Side-chain swaps in an antibody against acylphosphatase

The target is acylphosphatase: MKQAQHFFISGRVQGVGFRWATCNRAIDLQLTGWVRNLSDGRVEVWAEGEALSLAHLAEWLKHGPSTARVEGLSESMVEAKNYKDFREIA

The starting antibody Fv, with its heavy chain (HC) and light chain (LC) each numbered sequentially, is: VH: QVQLVQSGAEVKKPGASVKVSCKGSGYTISSYGMHWVRQAPGQRLEWIGEIHAEIDLERYNQKFKGRVTLTVDISASTAYMELSSLRSEDTAVYYCARINDKLGALDIWGQGTLVTVSS VL: DVVMTQSPLSLPVTPGEPASISCRSSQSLLEGNSNSYLNWYLQKPGQSPQLLIYGASNRFSGVPDRFSGSGSGTDFTLKISRVEAEDVGVYYCMQNLNDSLTFGQGTKVEIK

Modelled complex:
Amino acid sequence: MKQAQHFFISGRVQGVGFRWATCNRAIDLQLTGWVRNLSDGRVEVWAEGEALSLAHLAEWLKHGPSTARVEGLSESMVEAKNYKDFREIA
Amino acid sequence: QVQLVQSGAEVKKPGASVKVSCKGSGYTISSYGMHWVRQAPGQRLEWIGEIHAEIDLERYNQKFKGRVTLTVDISASTAYMELSSLRSEDTAVYYCARINDKLGALDIWGQGTLVTVSS
Amino acid sequence: DVVMTQSPLSLPVTPGEPASISCRSSQSLLEGNSNSYLNWYLQKPGQSPQLLIYGASNRFSGVPDRFSGSGSGTDFTLKISRVEAEDVGVYYCMQNLNDSLTFGQGTKVEIK
């Protein structure tokens, strides 16, 4: 069953390759959605797919790439919008 | 083929509101973010905000918080920027511009709309 | 609030001469794909801005090869190898690291 989750990541997470790494991880997990940087310094992620894949993504987002320092992760279940790919939003 | 065509020049008094339209053609307006940028006479470009209909996103430059409303009418392929409580320093040319996520850049710009605020 | 600083602010040039414009950001614009989130725009007299360079160094479609961008992180340069009359106008750098876009002050290039 397809599910969707919405994440906000805080910490030293911009300018460290976070969006690129998230895209790669989400694609490997067969997830769709998007990732973007917020002007308040956070990263925002919307991901859709299998529950196990979403759980794997959530666990990865707690740490991010080695260049990042994640200080917080907020997540919520949301209604899927049936995005067709996973992309970086500018 | 891809175009953004804006509404005509406006002259307003202080305290009034203005609503500038931006009609997109040659693409699906809801699939891209639309940015609004202004340029006062002799000044640099200043970002106002962004609206992205597909992902229900609205972002505003804090300078304009509470005075600017961005909307999109998908069926009319038209974006709108409304600026309220106008002041003389709001006199500027207002541009809409499409963000292309693959380039990370504003690749298509409207022709600009002069808004003049004078008493 | 990424601050973008350009120099010079005014650049009179002789036709056929090279031109170089500097842009500095208050924080790194580098993202993990090795491109920087830095764009260059040209606003010709009486016109809206037009995209020249994206990702610090990539020419947009239709932009002549006399324009080149370079730099990474916080220091960026736009070069025009041989300035032509149609190149006059105001050049702006812009950062789009996040959804709060900021522009440099602009560099006015004109024929002297």

Every structure here, and every call on whether a swap strengthens, weakens or preserves binding, is computed rather than measured.

Round 1 tries HC I55L, which is predicted to be inconsequential for binding. In CDR-H2, isoleucine rests against target W34, Y83 and I89. Leucine keeps these hydrophobic partners and adds a hydrogen bond from its backbone to target Y83. Other contacts come and go, with the salt bridge from LC D99 to target R36 among the losses, so the changes may cancel. The starting design remains the parent sequence.

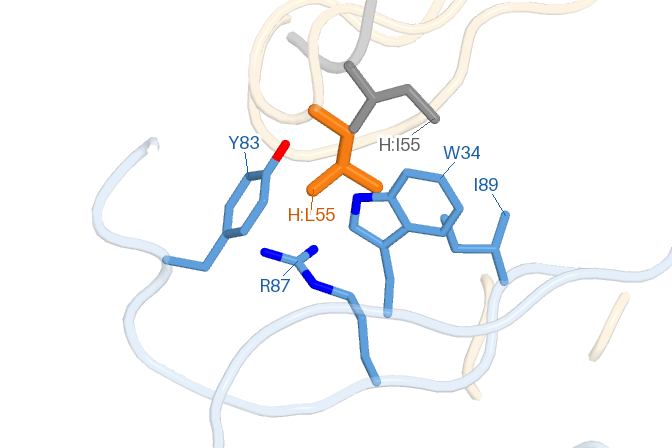
HC I55L beside target W34, Y83, R87 and I89, with the old side chain gray, the new one orange and target residues blue. Only one of the repeated predictions is pictured each time, with dashes for its possible hydrogen bonds; the description keeps to bonds found in a majority of the models.

Round 2 brings LC N96S/L97D, a predicted improvement on the parent sequence. In CDR-L3, position 96 only grazes target A90 with either side chain. LC L97 hydrogen-bonds to target R19 and N37 through its backbone alone. Aspartate keeps those bonds and puts the side chain to work, adding a salt bridge to R19 and a hydrogen bond to N37. That pairing is the likeliest source of the gain, although the swaps come together and HC E50 also picks up a salt bridge to target R36. Both swaps are carried forward.

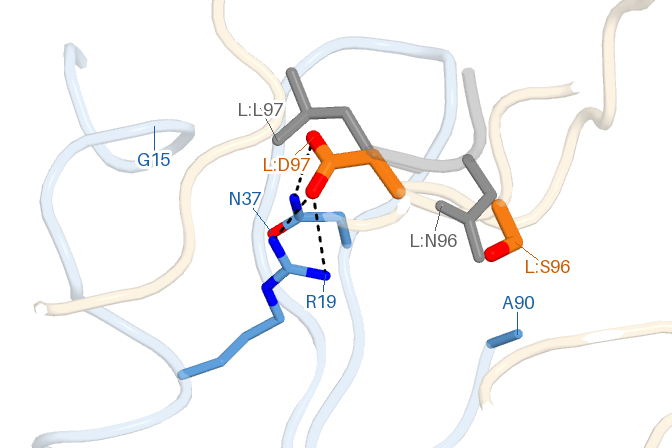
LC N96S/L97D with target G15, R19, N37 and A90.

Round 3 assesses HC H52Y, and the binder is expected to perform like the parent sequence. This CDR-H2 histidine has no stable partner on the target, and the longer tyrosine only brushes target R87, apparently too lightly to matter. The swap is not kept.

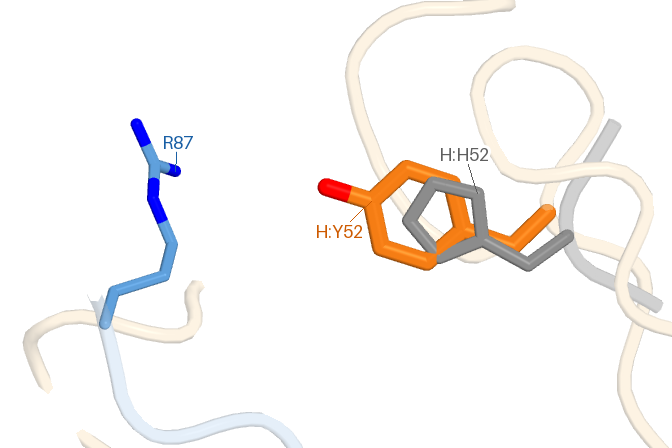
HC H52Y near target R87.

In round 4, LC G32Y/D99N gives far lower predicted affinity than the parent sequence. LC G32, in CDR-L1, sits at the fringe of target G17. LC D99, in CDR-L3, is much more involved: it forms a salt bridge with target R36, lies against R36 and L38, and hydrogen-bonds to the backbones of N37 and S39. The variant cannot be placed reliably, so its contacts are unknown. Losing the charge or crowding the glycine site could each be responsible, and both swaps are dropped.

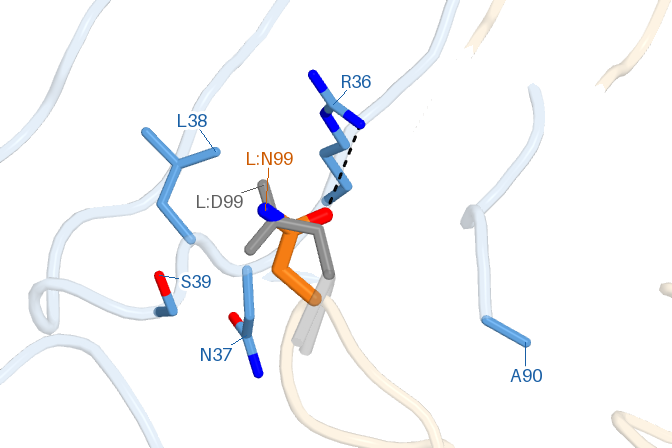
LC D99N with target R36, N37, L38 and S39.

Round 5 sets HC I55V/D101W with LC D99W against the parent sequence, which has a large predicted advantage and stays. In the parent, HC I55 leans on target W34 and Y83, while HC D101 in CDR-H3 touches target I89 and hydrogen-bonds to the backbone of A90. Valine offers less hydrophobic surface, and the tryptophans replace small hydrogen-bonding acids with bulky rings. No trustworthy pose emerges to show which change matters.

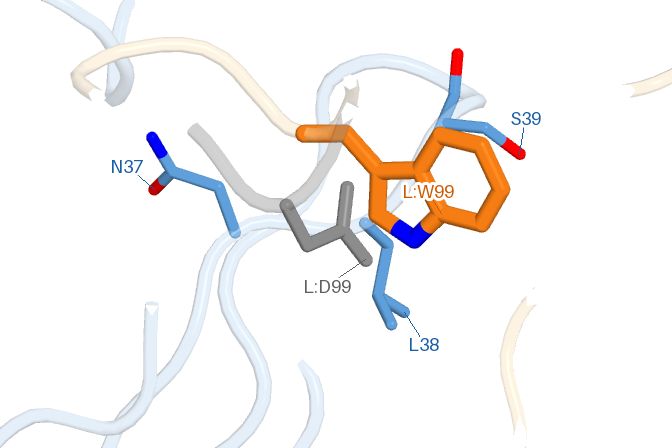
LC D99W near target N37, L38 and S39, with the old binder laid onto the new pose.

As a result of LC E31K/D99F/L101S in round 6, predicted affinity decreases sharply. LC E31, in CDR-L1, lies against target R19 and W20 and hydrogen-bonds to the W20 backbone, so lysine would bring positive charge next to an arginine. Phenylalanine cannot make the polar side-chain contacts of LC D99, while LC L101 has no lasting target contact to lose. The variant's placement is uncertain, leaving these explanations as inferences. Nothing is kept.

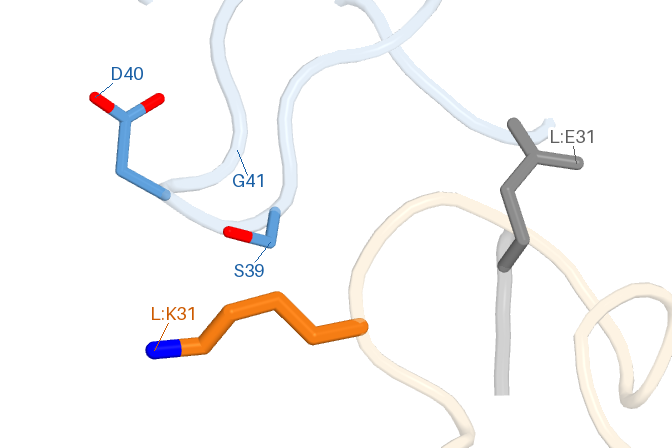
LC E31K near target S39, D40 and G41, with the old binder laid onto the new pose.

Round 7 returns to HC I55L, which is now predicted to benefit binding. In this parent, isoleucine reaches only target W34 and Y83. Leucine also reaches I89 and adds the backbone hydrogen bond to Y83, though LC D99 stops leaning on target R36. In round 1 the isoleucine already touched I89, which may be why the same swap had less to offer there. HC L55 joins the parent sequence.

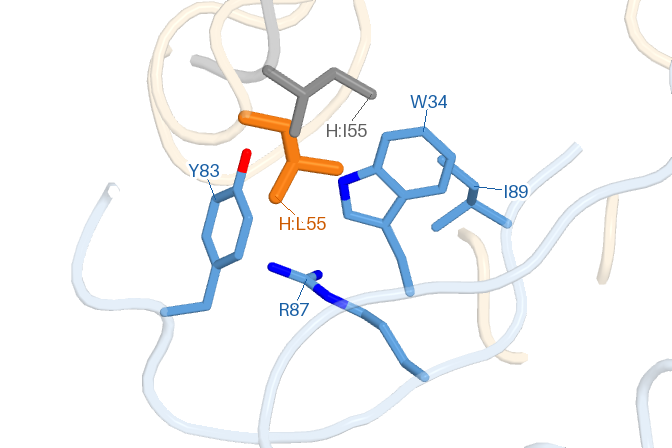
HC I55L among target W34, Y83, R87 and I89.

Round 8 pairs HC H52E with LC N98R, a large predicted regression from the parent sequence. The glutamate turns a faint contact with target R87 into a salt bridge. In CDR-L3, however, LC N98 fits against target N37 and S39, and the longer arginine leaves them to hydrogen-bond with target Q14. Losing that fit may outweigh the new bonds, though neither swap is tested alone. Both are discarded.

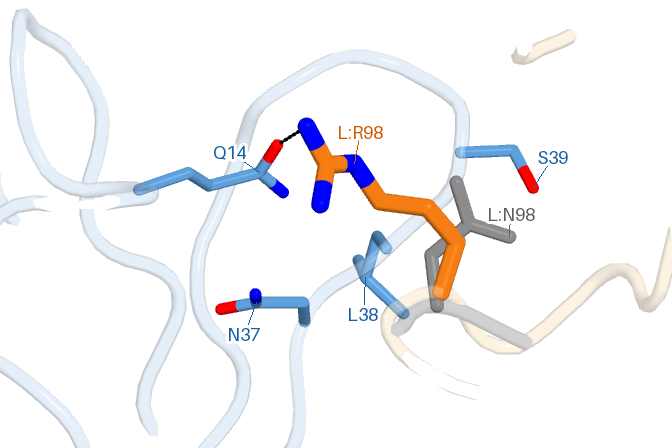
LC N98R with target Q14, N37, L38 and S39.

Round 9 assesses LC G32L/D99L, and the binder is expected to underperform the parent sequence by a wide margin. LC G32 skims target G15, V16 and G17, where there may be little room for a side chain. LC D99 hydrogen-bonds to the backbone of target S39, which a leucine side chain cannot do. Without a dependable model of the complex, neither explanation can be confirmed, and the parent stands.

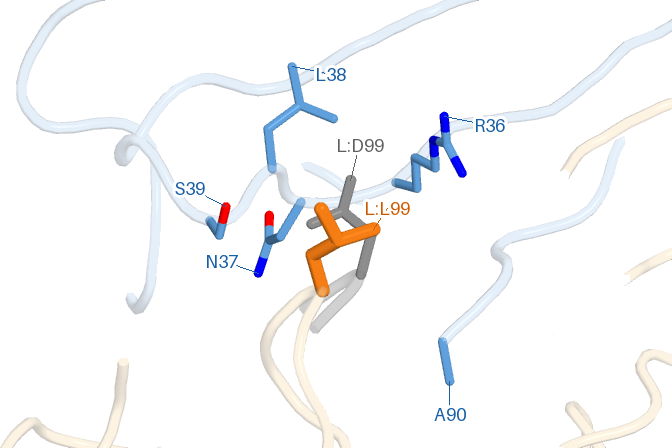
LC D99L with target R36, N37, L38 and S39.

In round 10, LC S96Y/D97Y/N98G gives much lower predicted affinity. The swaps remove the LC D97 charge that pairs with target R19 and the LC N98 side chain that rests on target N37 and S39. Two large rings beside a flexible glycine could also reshape CDR-L3. The variant settles into no convincing pose and is set aside.

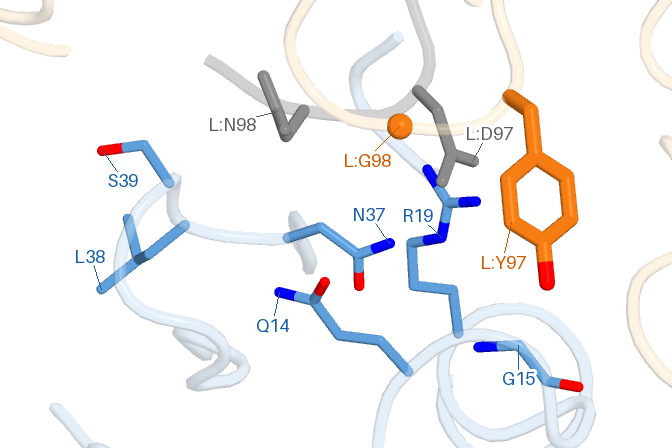
LC D97Y/N98G with target Q14, R19, N37 and S39.

Round 11 compares LC Y37Q/N98Y with the parent sequence, and the predicted advantage goes heavily to the parent. LC Y37, in CDR-L1, lies against target R19 and hydrogen-bonds to target E88, and glutamine keeps only the hydrogen bond. LC Y98 trades target N37 and S39 for Q14 and G15. LC E31 also loses its packing and backbone hydrogen bond with target R19. Contacts gained elsewhere seem not to make up for this, and neither swap is retained.

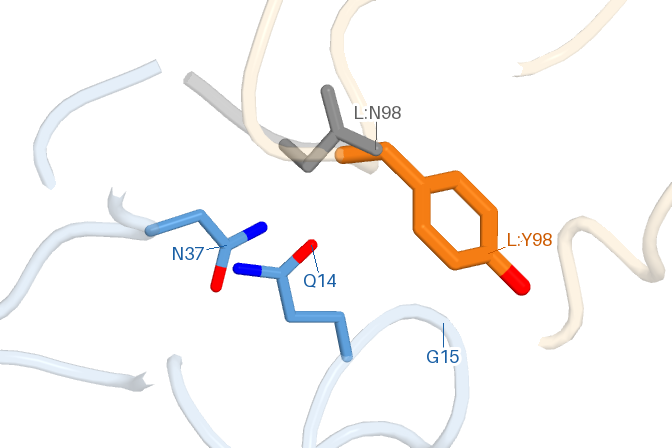
LC N98Y near target Q14, G15 and N37, with the old binder laid onto the new pose.

With LC E31H/G32Q/N98Q in round 12, predicted affinity decreases. LC E31 has a salt bridge to target R19 and hydrogen bonds to the backbones of R19 and W20, and histidine gives these up for target E88. LC Q32 hydrogen-bonds to target W20, and LC Q98 leaves target N37 while bonding to Q14 and the L38 backbone. An acid suits the exposed backbone amides at the start of a helix, so the new bonds may be poor substitutes for those of the glutamate. The parent sequence is unchanged.

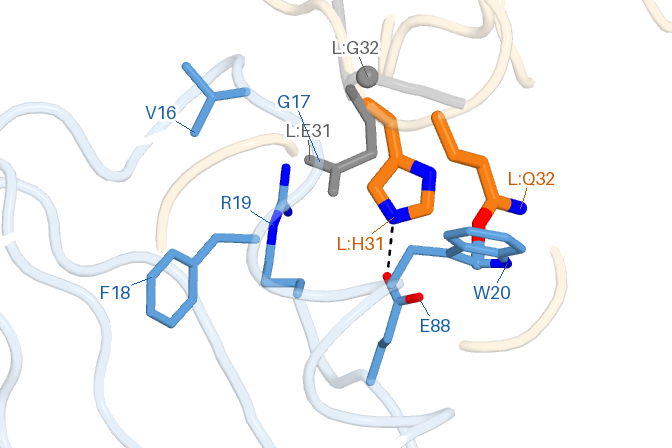
LC E31H/G32Q with target G17, R19, W20 and E88.

Round 13 tries LC N33D, predicted to make little difference to binding. Both asparagine and aspartate at this CDR-L1 position make only glancing contact with target W20, and the new charge finds no partner. The asparagine stays.

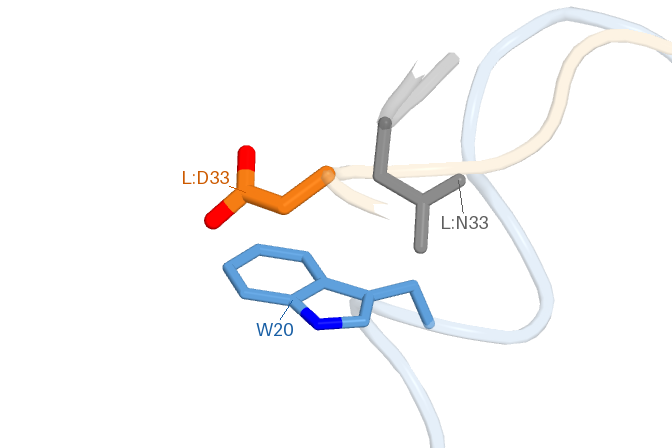
LC N33D beside target W20.

Round 14 combines HC S31D/H52Y with LC S100Y, a predicted improvement on the parent sequence. HC Y52 now hydrogen-bonds to target R87, which histidine only brushed. HC position 31 in CDR-H1 remains at the edge of that arginine, and LC position 100 in CDR-L3 at the edge of target S39. Since HC H52Y alone changed little in an earlier parent, it cannot simply take the credit. The nearby HC D31 charge may help attract or orient the arginine. All three swaps are carried forward.

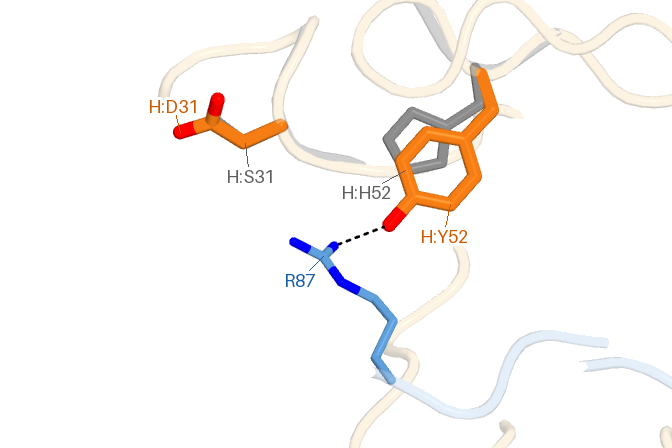
HC S31D/H52Y around target R87.

Round 15 assesses HC D56Y/R59K with LC L30H, and the binder is expected to match the parent sequence. In CDR-H2, HC D56Y exchanges a salt bridge with target K81 for packing against it, while HC R59K removes a close approach of like charges at target R36. LC position 30 remains peripheral, though neighbouring LC E31 loses some contacts. Gains and losses plausibly balance, and none of the swaps is kept.

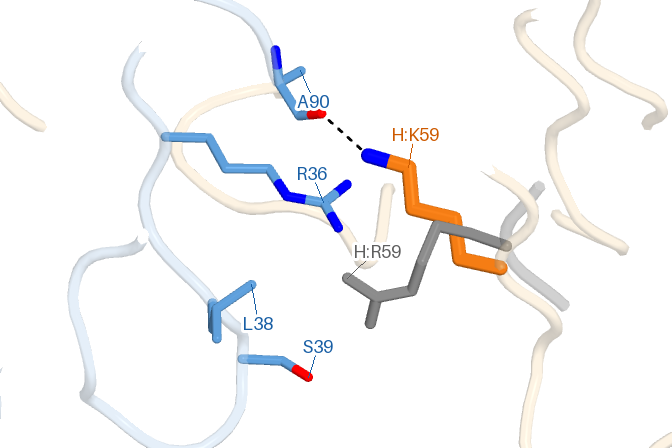
HC R59K with target R36, L38, S39 and A90.

In round 16, LC E31R/G32Y/D97N gives lower predicted affinity than the parent sequence. LC R31 forms a salt bridge with target E88 and LC Y32 rests on target W20, but both salt bridges to target R19 disappear, with LC N97 offering a neutral hydrogen bond instead. HC D101 also loses a salt bridge to target R87. The result suggests that pairing with E88 does not repay removing the acids around R19, and the variant is dropped.

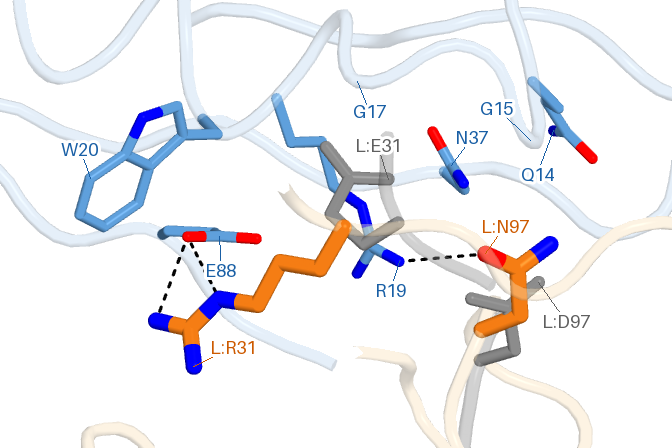
LC E31R/D97N with target R19, W20, N37 and E88.

Round 17 sets HC L55I with LC N98D against the parent sequence, which keeps a large predicted advantage. Isoleucine holds only target Y83, losing W34, I89 and the backbone hydrogen bond. HC L57 also leaves target W34, and HC E54 loses its salt bridge to target R87. LC D98 touches target N37 and S39 just as asparagine does, so the contacts reveal no cost for its charge, although there may be one. The loosened CDR-H2 agrees with round 7 but may not explain the whole drop. Neither swap is kept.

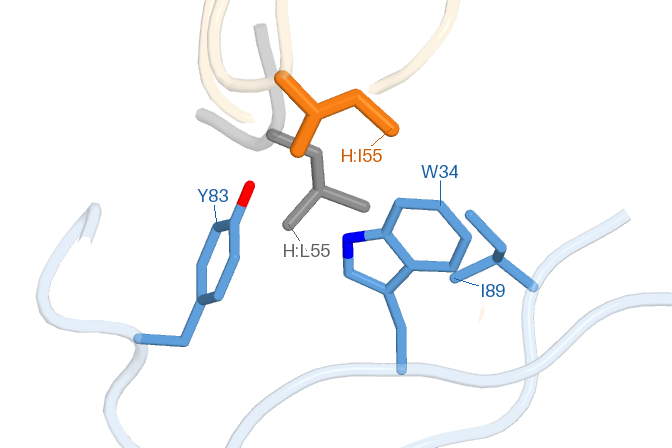
HC L55I with target W34, Y83 and I89.

The best design is the one from round 14, carrying HC S31D/H52Y/I55L and LC N96S/L97D/S100Y. It is predicted to bind far better than the starting design, and its interface is modelled with moderate confidence.

Its sequence is: VH: QVQLVQSGAEVKKPGASVKVSCKGSGYTISDYGMHWVRQAPGQRLEWIGEIYAELDLERYNQKFKGRVTLTVDISASTAYMELSSLRSEDTAVYYCARINDKLGALDIWGQGTLVTVSS VL: DVVMTQSPLSLPVTPGEPASISCRSSQSLLEGNSNSYLNWYLQKPGQSPQLLIYGASNRFSGVPDRFSGSGSGTDFTLKISRVEAEDVGVYYCMQSDNDYLTFGQGTKVEIK

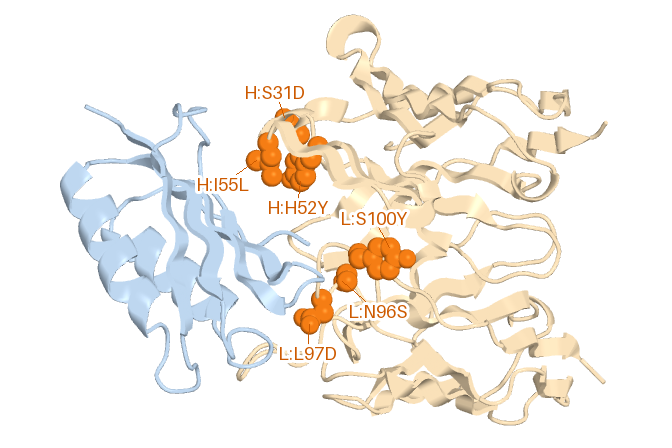
The whole final complex, with the target pale blue, the binder pale orange and side chains that differ from the start as orange spheres.

Against this target, the predictions favor acids and hydrogen-bonding groups around two arginines. Target R19 is held by LC E31 and LC D97, with the ring of LC Y37 alongside. Target R87 pairs with HC E54 and HC D101 and hydrogen-bonds to HC Y52. The hydrophobic patch of target W34, Y83 and I89 is best served by leucine at HC 55, at least once LC N96S/L97D is in place, with support from HC L57. Along target N37 to S39, the favored side chains are short and polar: asparagine at LC 98 and aspartate at LC 99.

The predictions disfavor variants that replace LC N98 or LC D99, strip the acids from around target R19, or enlarge LC G32. Those swaps always came with others, so the warning rests on a repeated pattern rather than on isolated tests. New bonds to target Q14, W20 or E88 do not appear to be worth giving up the central contacts.